# Shaping an antibody against a Staphylococcaceae N-acetyltransferase

The target was an N-acetyltransferase from Staphylococcaceae, or possibly one domain of it.

Target sequence: MVEVKHSNHKFYVGESEDHVDAYMSYVPSGKQRIIIDHTEVGESLQGQGVGKQLVKAAVEYARENDLKILATCPFAKGVLEKTTEYHDVYQK

The site lay mostly on beta strands, where hydrophobic and aromatic residues such as Y23, V27 and I35 mixed with the acidic D37 and E40. It also took in loop residue T72 and helical P74. The binder was an antibody Fv, numbered here sequentially along each chain.

Starting design: VH: QVQLVQSGAEVKKPGASVKVSCKAFGYTFTDYWMHWVRQAPGQGLEWVGWIFIYFGVTRYAQKFQGRVTMTRDTSISTAYMELSRLRSDDTAVYYCARPGSPYSPRILAYWGQGTMVTVSS VL: DIQMTQSPSSVSASVGDRVTIACQASQSILSSLNWYQQRPGKAPQLLIYKATTLQSGVPSRFSGSGSGTDFTLTINSLQPEDFATYYCQQGHTHDLTFGGGTKLEIK

Predicted starting complex, target first:
Amino acid sequence: MVEVKHSNHKFYVGESEDHVDAYMSYVPSGKQRIIIDHTEVGESLQGQGVGKQLVKAAVEYARENDLKILATCPFAKGVLEKTTEYHDVYQK
Amino acid sequence: QVQLVQSGAEVKKPGASVKVSCKAFGYTFTDYWMHWVRQAPGQGLEWVGWIFIYFGVTRYAQKFQGRVTMTRDTSISTAYMELSRLRSDDTAVYYCARPGSPYSPRILAYWGQGTMVTVSS
Amino acid sequence: DIQMTQSPSSVSASVGDRVTIACQASQSILSSLNWYQQRPGKAPQLLIYKATTLQSGVPSRFSGSGSGTDFTLTINSLQPEDFATYYCQQGHTHDLTFGGGTKLEIK
């Protein structure tokens, strides 16, 4: 399991927000929504479920802050669509 | 089929504003991000900002914050960039550019023809 | 901001030569590096995205490599139509940045 950190509209795995091994970025849309627009997982982290952990962190953040999630990123969209317990915050 | 057609050249005096348009053809306008990129004569490319068309959410490069406004009119599939308090160093060709897909908003696959904005006293 | 440094700033080469252009990011951008070609008087055109993937319609003599901070664009058999300026661009952050450009002059 890797530690997912959060800073500057990004969920990431790595030493710092400027030195990431994987990340998922989003754009705020008003006070009530975020738009997940990109996911990238470095080769060293491939196949370890890091992308799903990034989505989970975004869902937890949205719940804590009374936000909805829209996803244009194909990976995040796929995970959110497939994971019905995230549909409390996922806006299709 | 995708085509971005920009408004014509503009000549402005320092302190004025300019509003450049970018009309989109051949795709669902509201599904995509739109970027604006400028190029001063003989210089490199400089990113000005983006707008996500569906919601009108924007982000601007720091040096333009407070002087640039990006909007759109979805009824005519047109994006706009307005730059205020013009200076001579705002003289540039201004491009609109669209990502290749809604899923990769930072890869600029389609470009307008450019709009020359000249700021001179 | 992520600074993108291109080298060389210009290069002269002959038809048939192999040319490489370097792009360095001030911090890791993973593989979020794109290359554009701009011919004189024209808008830029996307050549390569995600460091290595050729855009549709781009000749196979173009290739990209690298990850992290160091990236290269290679033209394996230079053609007269390749006379242009080439730009790299990072898409790692919401604030896009371009390299300063490399002007390729054909002898």

All structures and binding outcomes here were computed predictions, and none was measured. Each candidate was made from the best design so far and compared with it, beginning with a design that could not be placed reliably on the target.

## The light-chain loops and heavy-chain CDR-H2

The first candidate paired light-chain L30R with H92Y, which was predicted to make the binder less potent. Neither design had a dependable pose, so the loss could not be traced to a contact or to either substitution.

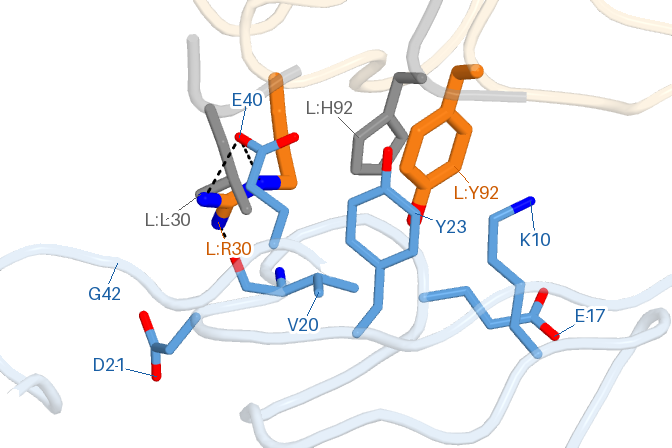
Light-chain L30R and H92Y, with old side chains gray, new ones orange and target residues, including V20, Y23 and E40, blue. Each close-up shows one of several predicted models, with close polar atoms joined by dashes; the text follows the consensus of the predictions, so the two can differ.

In the heavy-chain R59N mutant, predicted binding was preserved. Removing this CDR-H2 positive charge left the binding mode unresolved, and the substitution was not kept.

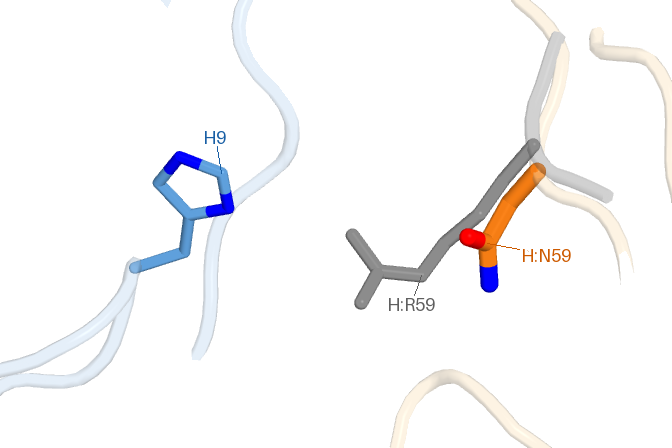
Heavy-chain R59N with target H9.

The complex bearing light-chain S32R was modelled as looser than the starting one. A small CDR-L1 hydroxyl side chain became long and charged, but the placement was too uncertain to explain the loss.

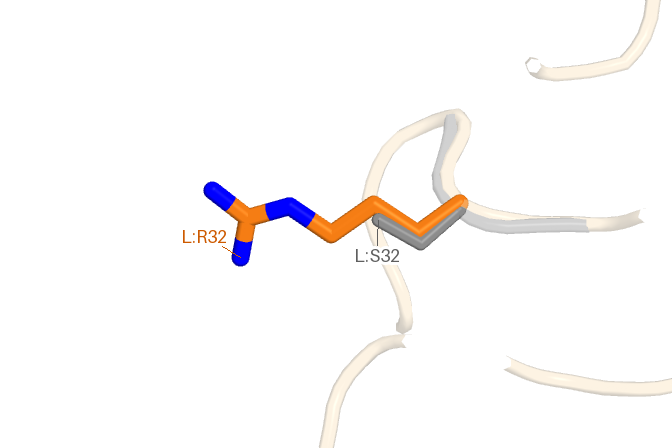
Light-chain S32R, with the old binder laid onto the new pose.

For heavy-chain W50L, computed binding was lower. Leucine offers less surface than tryptophan, though again there were no trustworthy contacts to inspect. The starting design remained the best so far.

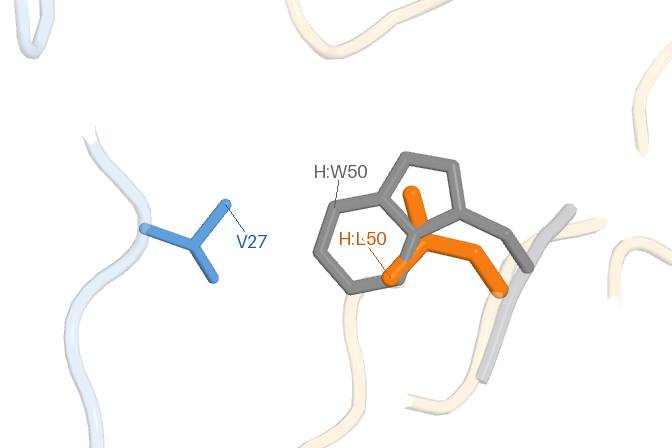
Heavy-chain W50L with target V27.

## Heavy-chain CDR-H3

With heavy-chain P105M, the binder ranked far above the starting design in predicted binding, and the substitution was carried forward. The antibody now had a credible pose, yet M105 only grazed target D37. Because proline restricts the backbone, replacing it may have let CDR-H3 take a more suitable shape.

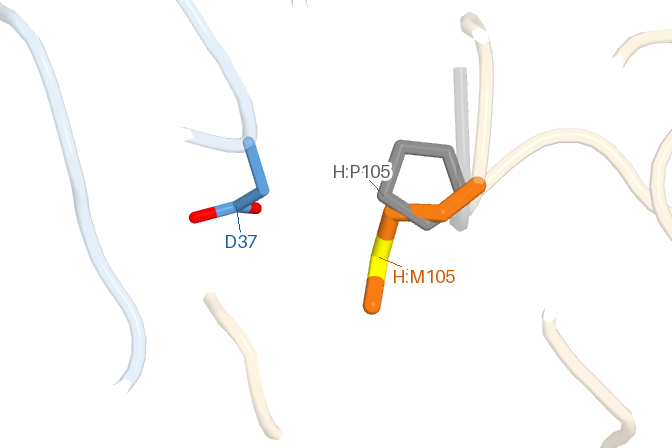
Heavy-chain P105M with target D37.

## The light chain around target Y23

Light-chain L30R, now alone, was predicted to make the binder far less potent than the best design so far. L30 had rested against target Y23 and E40, and with arginine the pose became uncertain again. Although a nearby glutamate might seem to invite a positive charge, leucine's hydrophobic packing apparently mattered more.

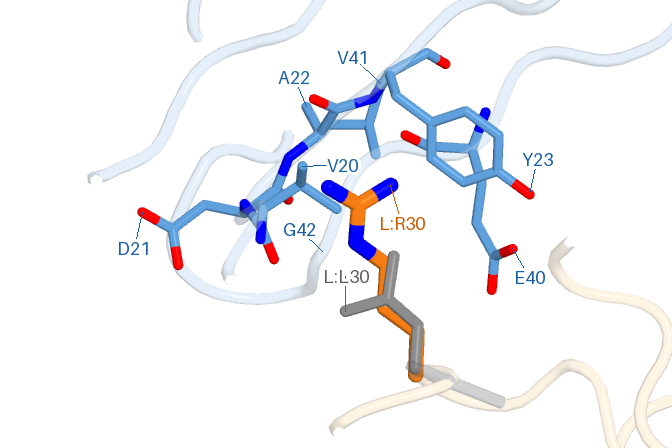
Light-chain L30R laid onto the earlier design's pose, with target residues including V20, D21, Y23 and E40.

In the light-chain H92Y mutant, predicted binding was greatly diminished. Like histidine, this CDR-L3 tyrosine packed against target Y23 and made a backbone hydrogen bond to it, and it also reached target V20. Elsewhere, heavy-chain M105 settled against target D37, and light-chain H94 gained a hydrogen bond to the backbone of target Y26. These added contacts did not explain the loss, and histidine stayed.

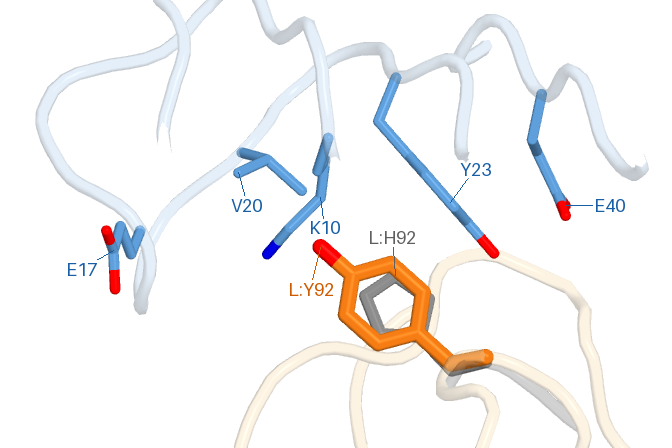
Light-chain H92Y with target residues including K10, V20 and Y23.

## Heavy-chain CDR-H2 over target I35

The complex bearing heavy-chain F52Y and F55L was modelled as tighter, and both were kept. Position 52 lay against target I35 and T72 before and after gaining its hydroxyl. The smaller L55 still met target R33 and I35 but no longer reached L70. Heavy-chain W33 and Y103 also lost their packing against target V27 and T72, respectively. Leucine may have fitted this patch more comfortably, but the pair could not show which substitution helped.

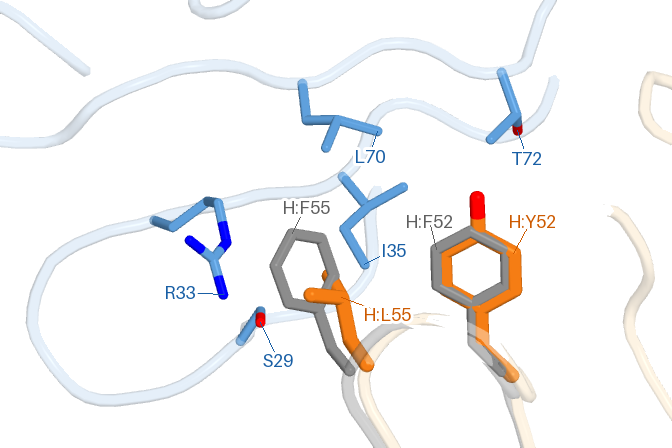
Heavy-chain F52Y and F55L with target S29, R33, I35, L70 and T72.

## The loops facing target P74 and Y23

For heavy-chain Y103W with light-chain L30V, computed binding was far lower. W103 kept tyrosine's contact with target P74. L30 had touched target V20, D21, Y23 and E40 in the best design so far, whereas the shorter valine reached only E40. Light-chain H92 gained a hydrogen bond to target K10, but heavy-chain R106 lost one to target Y23. A poorer hold around Y23 was a plausible cause, as was the extra bulk at 103.

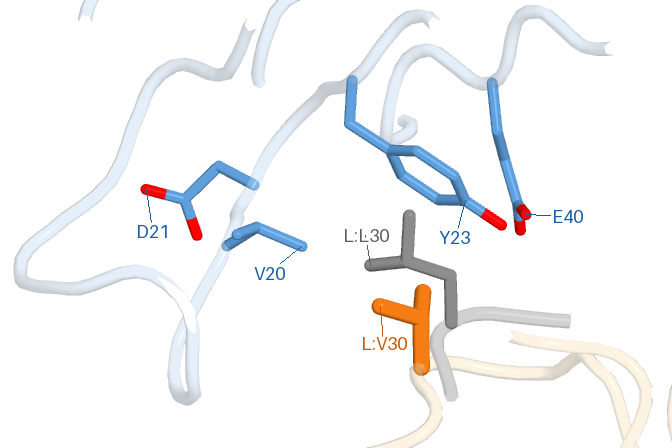
Light-chain L30V with target V20, D21, Y23 and E40.

With light-chain G91I, the binder was predicted to rank below the best design so far. Both residues only brushed target Y23, but heavy-chain contacts shifted. W33 traded target D37 for I35, Y103 and M105 gained packing against target T72 and D37 respectively, and R106 lost its hydrogen bond to target Y23. A branched side chain in place of glycine may have displaced the neighbouring loops.

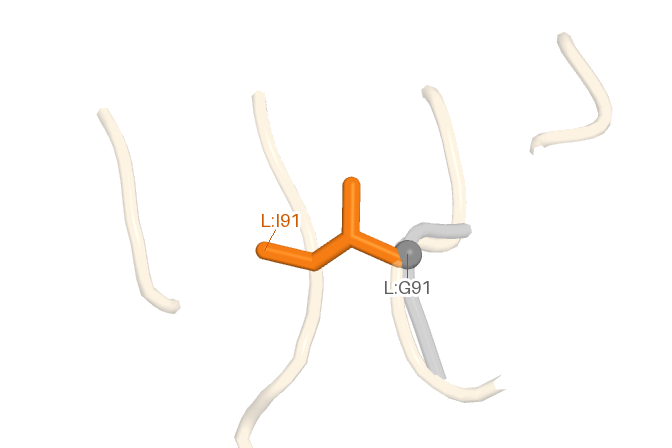
Light-chain G91I in close-up.

Heavy-chain Y103D was predicted to make the binder more potent, and it was adopted. Aspartate still packed against target P74, while heavy-chain W33 gained contact with target T72. Removing the large ring may have let the heavy chain sit more closely, though the new charge could also have contributed.

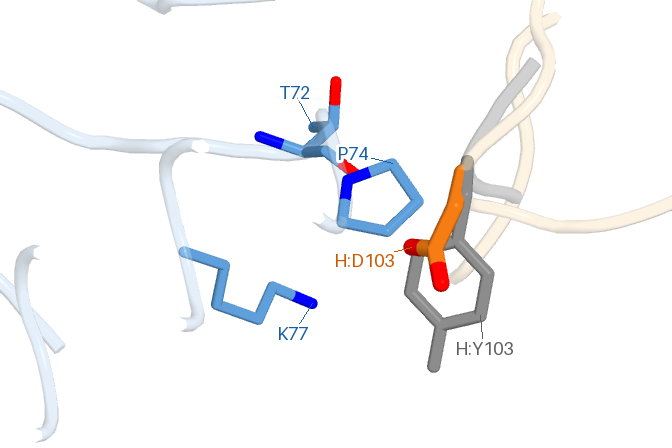
Heavy-chain Y103D with target T72, P74 and K77.

In the heavy-chain D103G mutant, predicted binding was enhanced again, and glycine was carried forward. Packing against target P74 gave way to glancing contacts with D37, T72, C73 and P74. The negative charge was therefore dispensable, and small size or backbone freedom seemed more useful here.

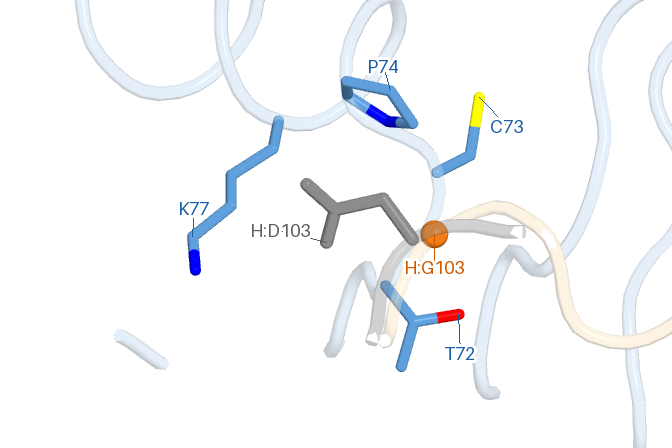
Heavy-chain D103G with target T72, C73, P74 and K77.

The complex bearing heavy-chain G103N was expected to be looser. Asparagine restored packing against target P74, but heavy-chain W33 lost target T72. Like the similarly sized aspartate, it fell short of glycine, suggesting that a side chain here cost more than its contact returned.

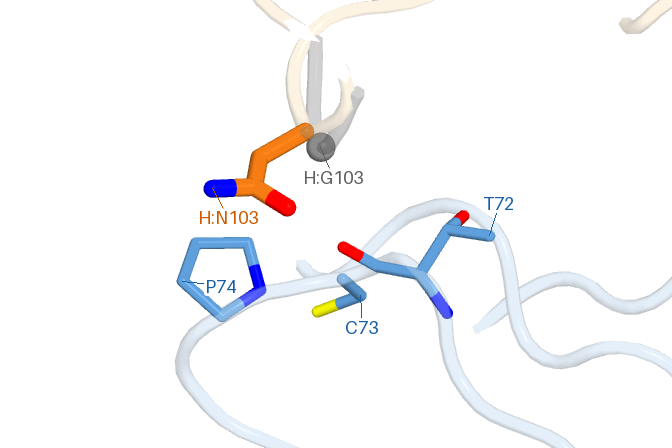
Heavy-chain G103N with target T72, C73 and P74.

## Along the strands at target E40, Y23 and I35

For light-chain S31K, computed binding was steady, and serine was retained. Both residues hydrogen-bonded to target E40 through the backbone, which may explain why the side chain mattered little. Lysine added no salt bridge.

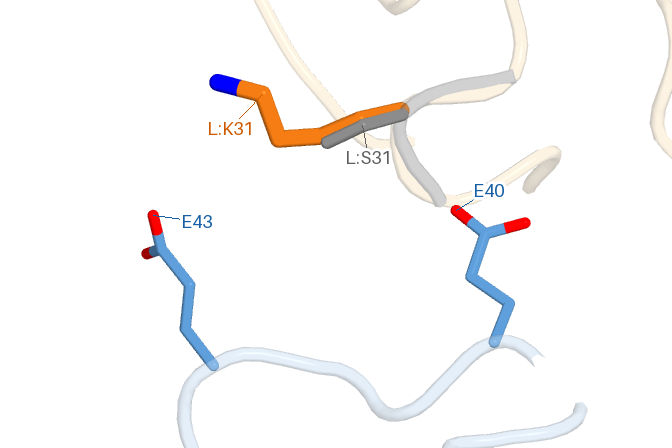
Light-chain S31K with target E40 and E43.

With light-chain H92I, the binder fell below the best design so far in predicted binding. The backbone hydrogen bond and packing with target Y23 both survived, so the contacts offered no explanation. Since tyrosine had also lost here, histidine's compact, polar ring may have been the better fit.

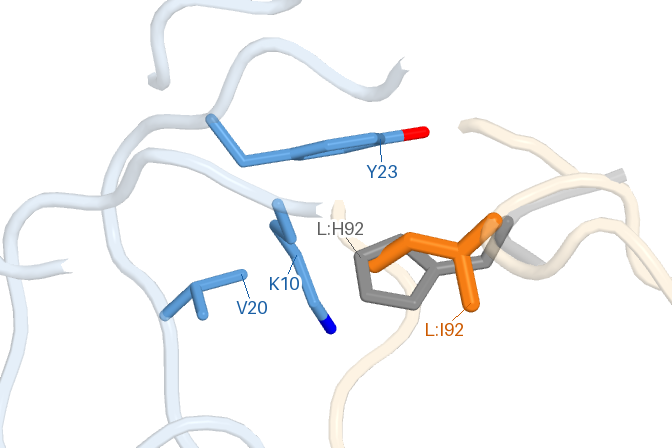
Light-chain H92I with target K10, V20 and Y23.

Heavy-chain Y52F was predicted to leave the binder about equally potent, so tyrosine stayed. Either ring lay against target I35 and T72, and heavy-chain Y54 gained contact with target L70. The hydroxyl appeared unnecessary, which pointed to F55L as the source of the earlier paired gain, although position 103 had changed since then.

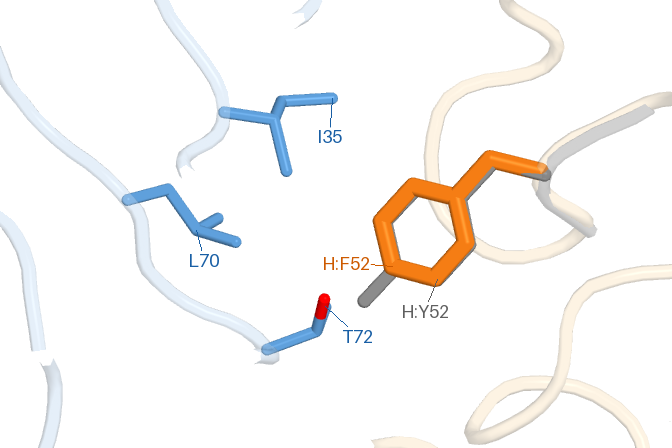
Heavy-chain Y52F with target I35, L70 and T72.

## The whole interface

The best design overall carried heavy-chain F52Y, F55L, Y103G and P105M with an unchanged light chain. It had a confidently modelled interface and far better predicted binding than the start.

Final design: VH: QVQLVQSGAEVKKPGASVKVSCKAFGYTFTDYWMHWVRQAPGQGLEWVGWIYIYLGVTRYAQKFQGRVTMTRDTSISTAYMELSRLRSDDTAVYYCARPGSPGSMRILAYWGQGTMVTVSS VL: DIQMTQSPSSVSASVGDRVTIACQASQSILSSLNWYQQRPGKAPQLLIYKATTLQSGVPSRFSGSGSGTDFTLTINSLQPEDFATYYCQQGHTHDLTFGGGTKLEIK

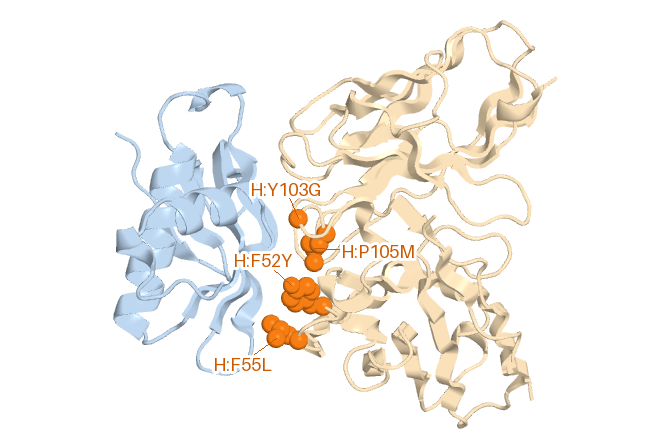
The final complex, with the target pale blue, the binder pale orange and side chains that differ from the start as orange spheres.

The predictions favored aromatic and hydrophobic packing over the target's strands. Heavy-chain W33 and Y52 covered target I35 and T72, while heavy-chain W50 met target V27, L55 met R33 and I35, and V57 met S29. Heavy-chain R106 supplied the polar complement, forming a salt bridge with target D37 and hydrogen bonds to Y23 and S25, though it was never varied. Light-chain L30 and H92 packed against target Y23. Further hydrogen bonds joined light-chain S31 and S32 to target E40, light-chain H94 to target D37, and light-chain Q27 to the backbone of target D18.

On the heavy chain, the predictions favored glycine at 103, methionine over proline at 105, tryptophan at 50, either phenylalanine or tyrosine at 52, and probably leucine at 55. On the light chain, they favored keeping leucine at 30, histidine at 92 and small residues at 32 and 91. They argued against arginine at light-chain 30 or 32 despite the nearby acid, and against bulk at light-chain 91 or heavy-chain 103, even where it brought extra packing.